# Fitting a minibinder to a gamma-glutamylcyclotransferase

The starting design was a helical minibinder of 89 residues, modelled against a gamma-glutamylcyclotransferase from Chloroflexota.

Target sequence (possibly one domain of the protein): MNQSESEILPFFVYGTLLPGQPNYALWAGAIVAEERAWLEHGRLYDASAYPMLVEMGEDSVQGILITVDPDQYPAVLARLDWLEGYKPDKPEQSDYRRVAREVCLADGRTAQAWVYIGKIQYISALPIIPNGDWAAYVQNKQETIDRWWETIDSVAGRHKM

Starting binder: MTKKEKIEKAYEIYDKFDKYISENGPEGMDKETKLEIAEEAKEIAYGEDSEFDEEKYDKIVEFAKEMNSVVLMFLLRRIINNLEYNYKQ

A model of the two together, with the target as the first chain:
């Protein structure tokens, strides 16, 4: 097994799962802690409606470390894997890989976290997101992004939890 | 078509276009290929198990003309995920 099925880790998020972003509701009130965090050696690319993180270069990705209620953790993990298209039993058919990585916190601590990593072969023509900062990058197009996610949710459906 | 058959078909379509992007890059996909993805996604999403909504489909086609092909692959993935979730029930 890649990671123990019973291993509980917080999540490092950097895109549509951030506070104020269209998929934040998927946490469904399970959040126990949110801390500012960074993932080193990562870069974000603009996939129009969401960012794609790849591990390359010397840049950092800015995000939030989210710790969830242990009782709700299995349901949260399933919803996030659903959102990101990660299939543990079929990793080659997954849109994103979920991996454990060390992230840095504002007070100098580090923590292990789940991170969703994109496909490097998809990024060749995508714009780089400056400073690894999705929330700042999308300020002037937030309404368009929110509308896109509402449309996709209505066409393709939402997770029914 | 059964839900299992729809899921298998959706993976075949996904794998076809994933290979295309891997070989040609996301900007290498021409307009006709993007529209083919939108048509295949429509067939899977609006088969026997769902009601067709022309306005929603038109929005997906509009996005296919303007969005990169990675967004279209996300549409296919979302449809697959929803089919698989409902199949397991």
């Amino acid at each position: 097994m890649n990671q123990s099925e019973s291993e509980i880790l917080p999540f490092f998020v950097y895109g549509t799962l951030l506070p104020g972003q269209p998929n934040y509701a998927l946490w469904a009130g399970a959040i126990v802690a949110e801390e500012r965090a960074w993932l080193e050696h990562g870069r974000l690319y603009d996939a129009s409606a969401y960012p794609m993180l790849v591990e390359m270069g010397e840049d950092s990705v800015q995000g939030i470390l989210i710790t969830v209620d242990p009782d709700q953790y299995p349901a949260v993990l399933a919803r996030l894997d659903w959102l990101e298209g990660y299939k543990p039993d079929k990793p080659e058919q997954s849109d994103y890989r979920r991996v454990a990585r060390e992230v840095c916190l504002a007070d100098g601590r580090t923590a292990q976290a789940w991170v969703y990593i994109g496909k490097i072969q998809y990024i060749s023509a995508l714009p780089i997101i400056p400073n690894g900062d999705w929330a700042a990058y999308v300020q002037n197009k937030q309404e368009t992004i929110d509308r896109w996610w509402e449309t996709i949710d209505s066409v393709a459906g939402r997770h029914k939890m | 078509m059964t839900k299992k058959e729809k899921i298998e078909k959706a993976y075949e379509i996904y794998d076809k276009f994933d290979k295309y992007i891997s070989e040609n890059g996301p900007e290498g996909m021409d307009k006709e290929t993007k529209l083919e993805i939108a048509e295949e996604a429509k067939e899977i999403a609006y088969g026997e198990d769902s009601e067709f909504d022309e306005e929603k489909y038109d929005k997906i086609v509009e996005f296919a003309k303007e969005m990169n092909s990675v967004v279209l692959m996300f549409l296919l993935r979302r449809i697959i995920n929803n089919l698989e979730y409902n199949y397991k029930q």

The binder's fourth helix lay across target residues Tyr50, Trp82, Asp95, Trp148 and Trp149. Its first helix reached the target's Gln93, Asp95 and Tyr122, while its third rested on the target helix running from Trp148 to Val155.

All structures and binding effects described here were inferred by computation, not observed. Each mutant was made from the working design, the best so far, and compared with it. Edited residues always belong to the binder.

## The first helix and the Asp95 loop

The first mutant was Tyr11Lys + Tyr14Phe. Tyr11 had rested on target Gln93, and Tyr14 had hydrogen-bonded to target Asp95 and Lys119. The modelled interface deteriorated, and the pair was dropped. No reliable pose emerged, and neither edit could be blamed individually.

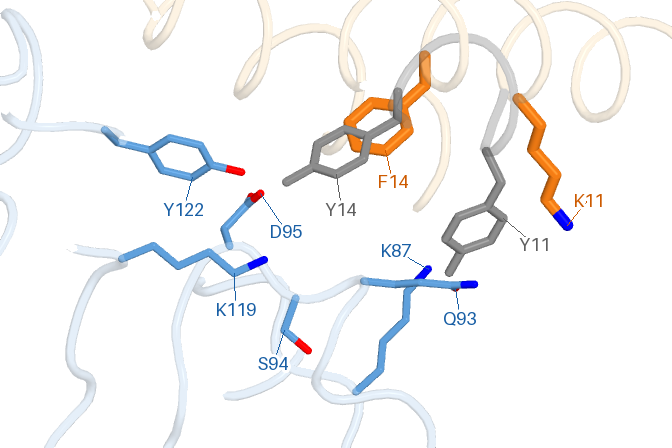
Tyr11Lys + Tyr14Phe near target Gln93, Asp95 and Lys119, with old side chains gray, new ones orange and target residues blue. Throughout, dashed lines are the polar contacts of just the one model drawn; only those that persist from model to model count as bonds in the text.

Tyr14Arg changed only the tyrosine bonded to target Asp95 and Lys119. It was predicted to destabilize the complex and was set aside. The binder's placement was again too uncertain to reveal why.

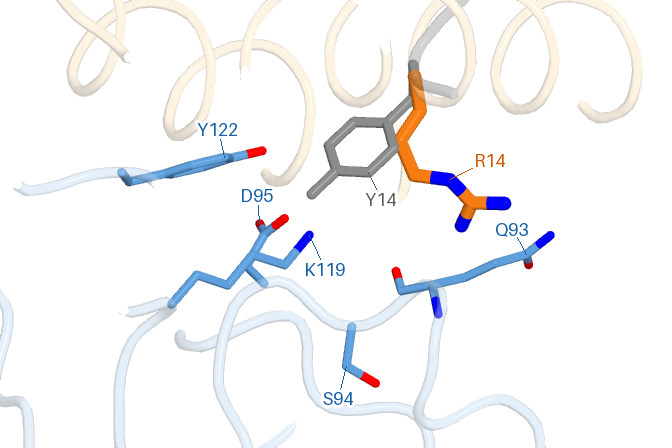
Tyr14Arg, laid onto the earlier design's pose, near target Asp95 and Lys119.

## The fourth helix and its surroundings

Phe74Lys replaced a ring that sat against target Tyr50, Trp148 and Trp149. The modelled interface improved, and this mutant became the working design. Lysine still touched Tyr50 and Trp149 and added a hydrogen bond to the backbone of target Leu83. Its carbon chain probably suited the aromatic walls while its amine reached a polar partner.

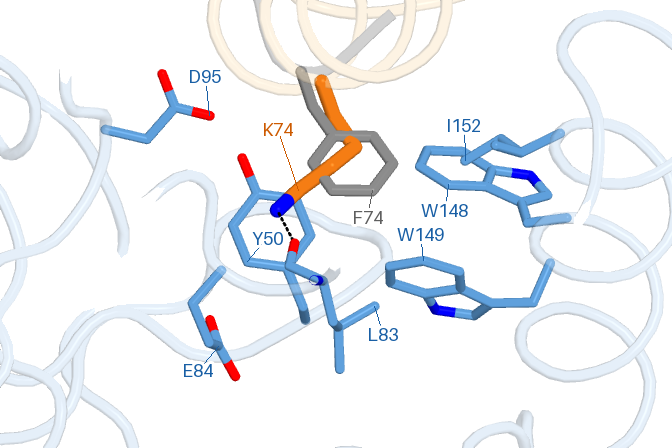
Phe74Lys among target Tyr50, Leu83, Trp148 and Trp149.

Leu76Phe altered a residue with no persistent target contact. The edit was predicted to be damaging and was discarded. Phenylalanine found no partner either, but binder Pro26 left target Tyr122 and Ser124, suggesting an indirect effect on how the binder sat.

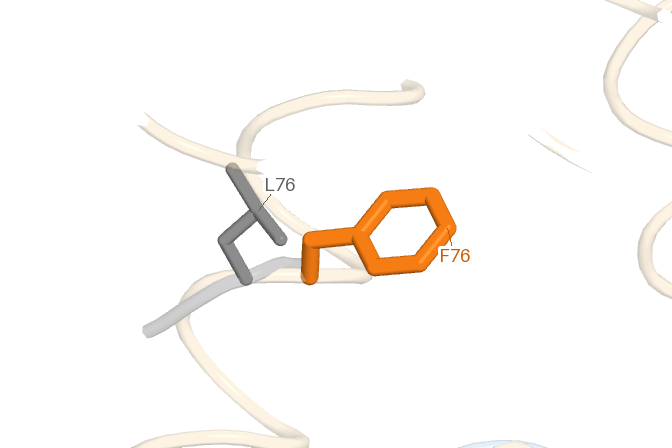
Leu76Phe, with no target residue near enough to draw.

Next came Asp18Ala + Val70Leu. Asp18 had formed a salt bridge with target Lys119 and a hydrogen bond with Tyr122. Val70 had touched target Tyr50 and Tyr122, bonding to Tyr50 through its own backbone. Together the edits were predicted to stabilize the complex greatly, and both joined Lys74 in the working design.

Ala18 only grazed Tyr122, whereas Leu70 kept the backbone bond and nestled against target Ala47, Met52 and Tyr122. Leucine may have filled this hydrophobic patch better, although neither edit was tested alone.

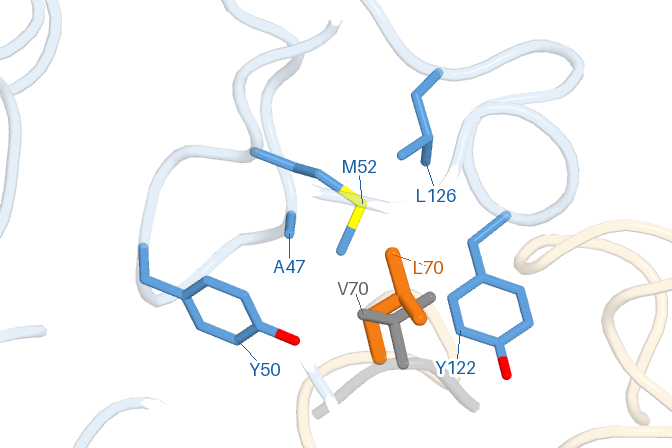
Val70Leu beside target Ala47, Tyr50, Met52 and Tyr122.

## Polar contacts around Asp95

Tyr14Arg was then tried in this new setting, where the tyrosine lay against target Gln93 and hydrogen-bonded to Asp95 and the Ser94 backbone. The modelled interface deteriorated sharply, so Tyr14 stayed. Arginine formed a salt bridge with Asp95, but lost the ring's packing and brought positive charge close to target Lys119. Those costs plausibly outweighed the new ion pair.

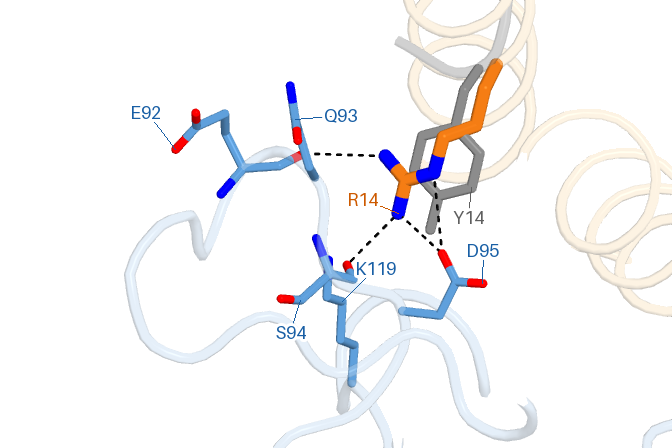
Tyr14Arg near target Gln93, Ser94, Asp95 and Lys119.

Arg77Asn shortened a side chain that touched target Gly85, bonded to the Gln93 backbone and formed a salt bridge with Asp95. It was predicted to be highly damaging and was not kept. Asparagine merely leaned on Asp95, apparently lacking the reach and charge for the rest.

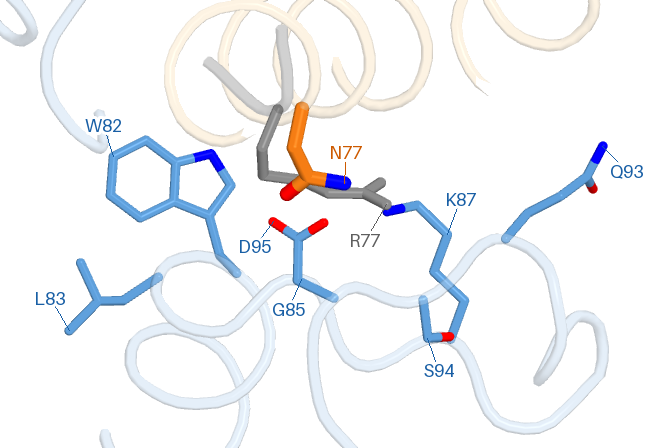
Arg77Asn near target Gly85, Gln93 and Asp95.

## Packing near Trp148 and Tyr122

Val71Gly removed a side chain lodged against target Ser48 and Trp148. The modelled interface deteriorated badly, and valine was retained. Glycine hardly reached the target, so it probably left a gap, and its flexibility may also have loosened the helix.

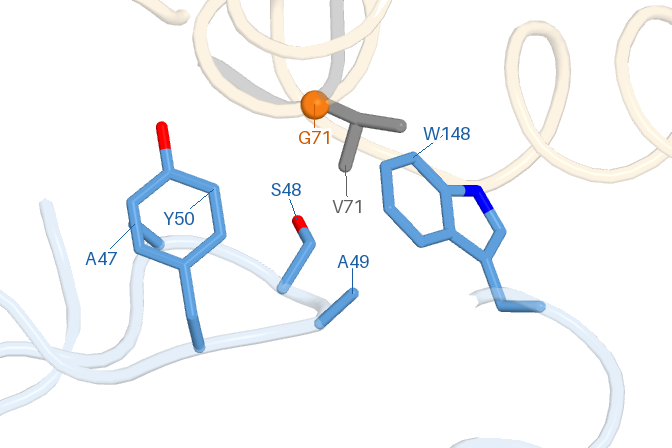
Val71Gly beside target Ser48, Tyr50 and Trp148.

In Ile60Tyr + Gln89Asn, the isoleucine had been seated against target Trp148, Thr151, Ile152 and Val155, while the terminal glutamine had no lasting partner. The pair was predicted to destabilize the complex severely and was dropped. Tyr60 touched only Val155, and Asn89 remained free. A poorly fitting ring seemed the likelier cause, though the edits were not separated.

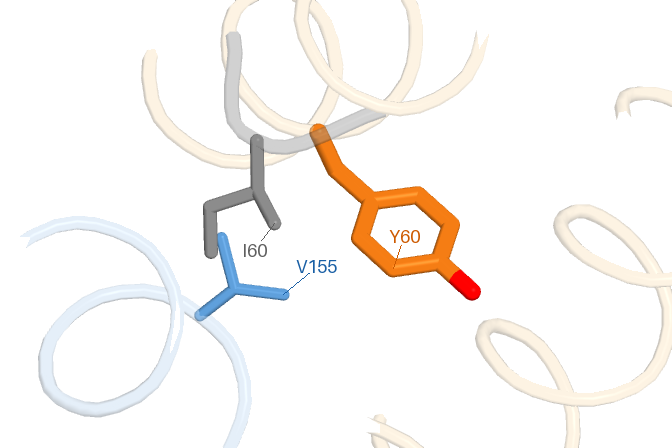
Ile60Tyr near target Val155, with the old binder laid onto the new pose.

Phe63Leu exchanged a ring resting on target Thr144 and Trp148 for a smaller, branched group. A large deterioration of the modelled interface followed, so Phe63 remained. Leucine touched target Thr151 instead, suggesting that the broad aromatic face was needed to cover Trp148.

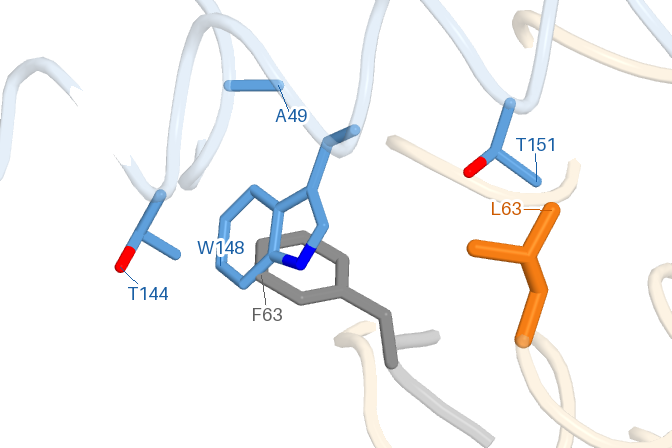
Phe63Leu near target Thr144, Trp148 and Thr151.

Ile21Gln put an amide where isoleucine had pressed against target Tyr122. This was predicted to be very damaging and was discarded. Glutamine only brushed the ring, which likely preferred a nonpolar neighbour.

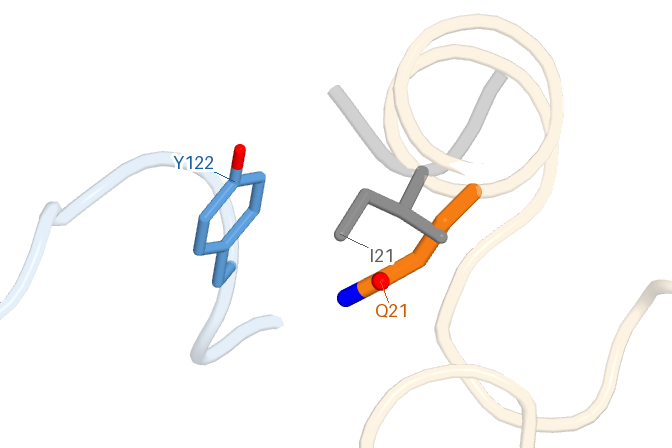
Ile21Gln next to target Tyr122.

## Between Asp95 and the aromatic residues

Lys74Phe restored the starting residue. By now the lysine lay along target Tyr50, Trp148 and Trp149 and formed a salt bridge with Asp95. The reversal was predicted to destabilize the complex strongly, and Lys74 stayed. Phenylalanine touched target Leu83 and Trp149 but could not pair with Asp95, supporting the idea that charge mattered here.

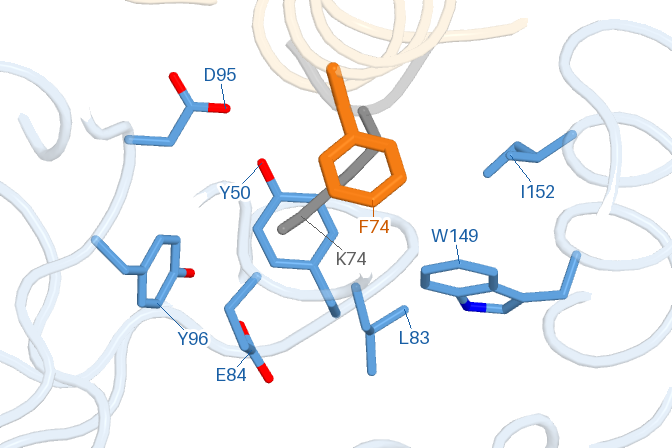
Lys74Phe among target Tyr50, Leu83, Asp95 and Trp149.

Met73Phe + Glu84Phe replaced a methionine touching target Asp95 and Tyr122 and a glutamate paired with target Lys87. The modelled interface deteriorated greatly, and neither edit was kept. Phe73 held only Tyr122, while Phe84 lost the salt bridge and found no stable partner. Either change could have been responsible.

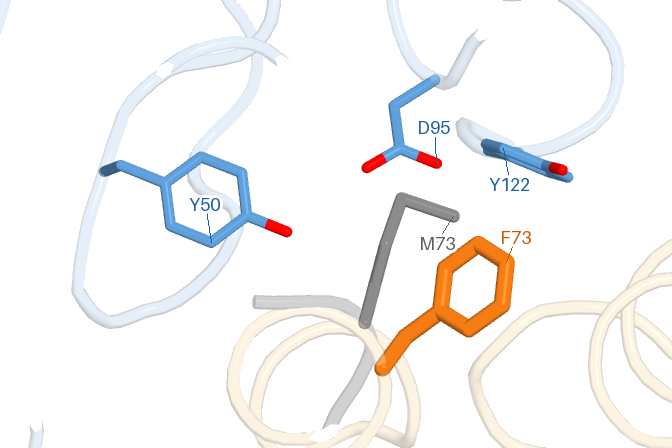
Met73Phe near target Tyr50, Asp95 and Tyr122.

Met73Ile changed that methionine, between target Asp95 and Tyr122, on its own. It was predicted to be severely damaging, so Met73 remained. Isoleucine made no sustained contact, suggesting that spanning this gap took a long, flexible side chain.

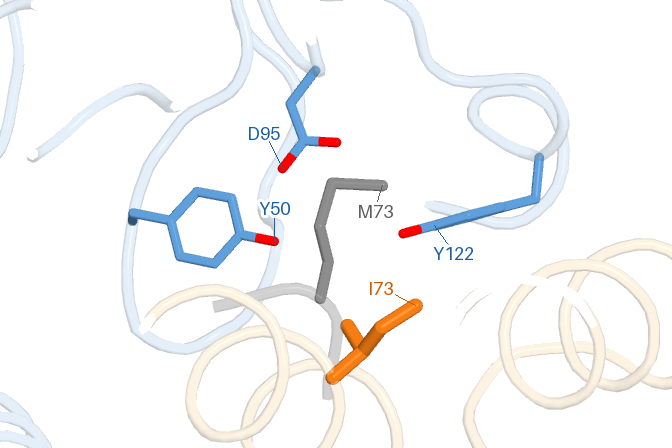
Met73Ile near target Tyr50, Asp95 and Tyr122.

Lys74Tyr placed a hydroxyl-bearing ring where lysine met target Asp95, Tyr50, Trp148 and Trp149. The complex was predicted to be much less stable, and the edit was dropped. Tyrosine hydrogen-bonded to the target's Leu83 backbone and touched Trp149 and Ile152. Lysine had once made that same bond, so its advantage more likely lay in charge and flexibility.

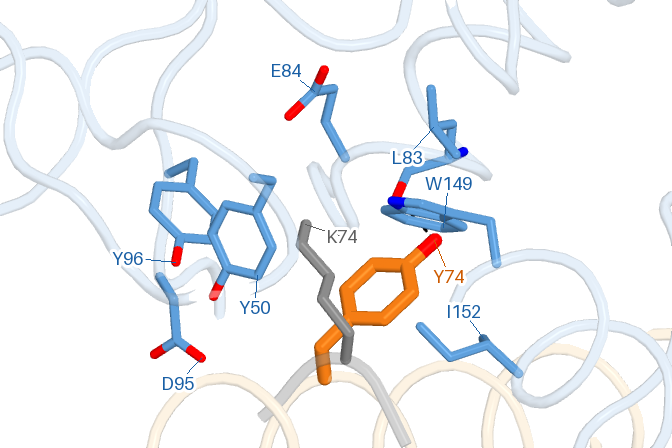
Lys74Tyr among target Leu83, Asp95, Trp149 and Ile152.

## Along the Trp148 to Ala156 helix

Ile79His changed a residue that just skimmed target Ala156. The modelled interface deteriorated, and isoleucine was kept. Histidine made equally little contact, so the local contacts did not explain the result.

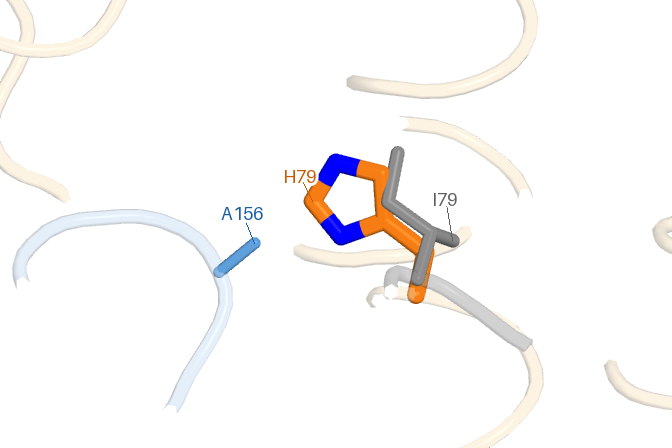
Ile79His near target Ala156.

Val71Ile added a carbon to the side chain against target Ser48 and Trp148. It was predicted to be highly damaging and was set aside. Isoleucine kept both partners and added target Ala49, but binder Tyr14 lost its packing on target Asp95 and its bond to Ser94. Taken with the glycine result, this suggested a space closely matched to valine.

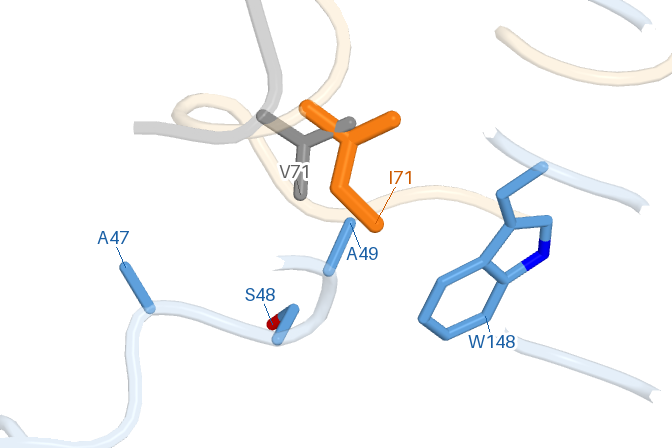
Val71Ile beside target Ser48, Ala49 and Trp148.

Lys56Ile replaced a lysine stretched along target Thr151 and Val155. The modelled interface deteriorated steeply, and the edit was not adopted. Isoleucine reached only Val155, the binder shifted, and its Tyr14 lost contacts with the target's Asp95 loop. Lysine's length may have helped maintain the pose.

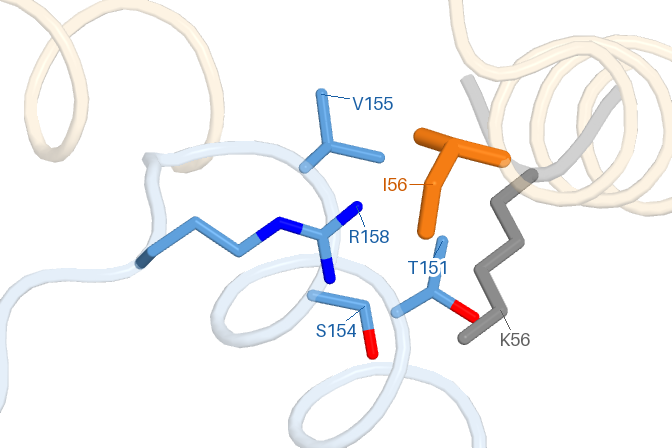
Lys56Ile near target Thr151 and Val155.

## What this target wants from a binder

The best design overall was Asp18Ala + Val70Leu + Phe74Lys. Its modelled interface was greatly improved over the start and was predicted with confidence.

Final binder: MTKKEKIEKAYEIYDKFAKYISENGPEGMDKETKLEIAEEAKEIAYGEDSEFDEEKYDKIVEFAKEMNSLVLMKLLRRIINNLEYNYKQ

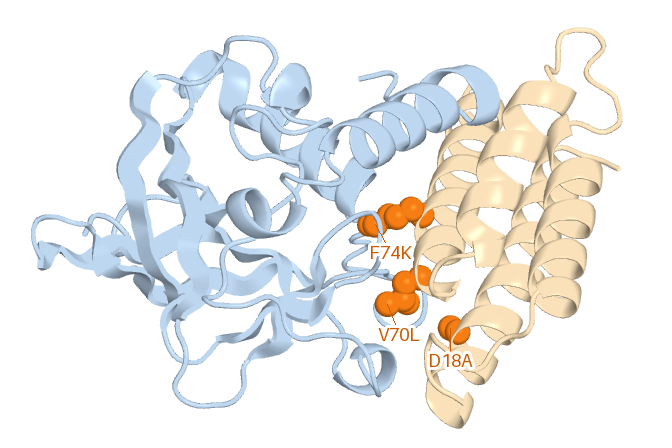
The final complex, with the target pale blue, the binder pale orange and side chains differing from the start as orange spheres.

The predictions favored a fourth helix combining close packing with long, positive side chains. Binder Lys74 and Arg77 both paired with target Asp95, with the lysine also lining Tyr50, Trp148 and Trp149. Binder Arg78, never edited, paired with target Asp153. Nearby, the models preferred valine at binder position 71, flexible methionine at 73, and leucine at 70 together with alanine at 18.

On the flanks, they favored binder Phe63 against target Trp148, with Ile60 and Lys56 along the same target helix. On the other side, they favored nonpolar Ile21 against target Tyr122 and the ring and hydroxyl of Tyr14 at the Asp95 loop.

The predictions argued against aromatic rings at binder position 74, arginine beside target Lys119, a shorter, neutral residue at 77, and shrinking or enlarging Val71. Even positions 76 and 79, largely clear of the target, were not free to vary in the models.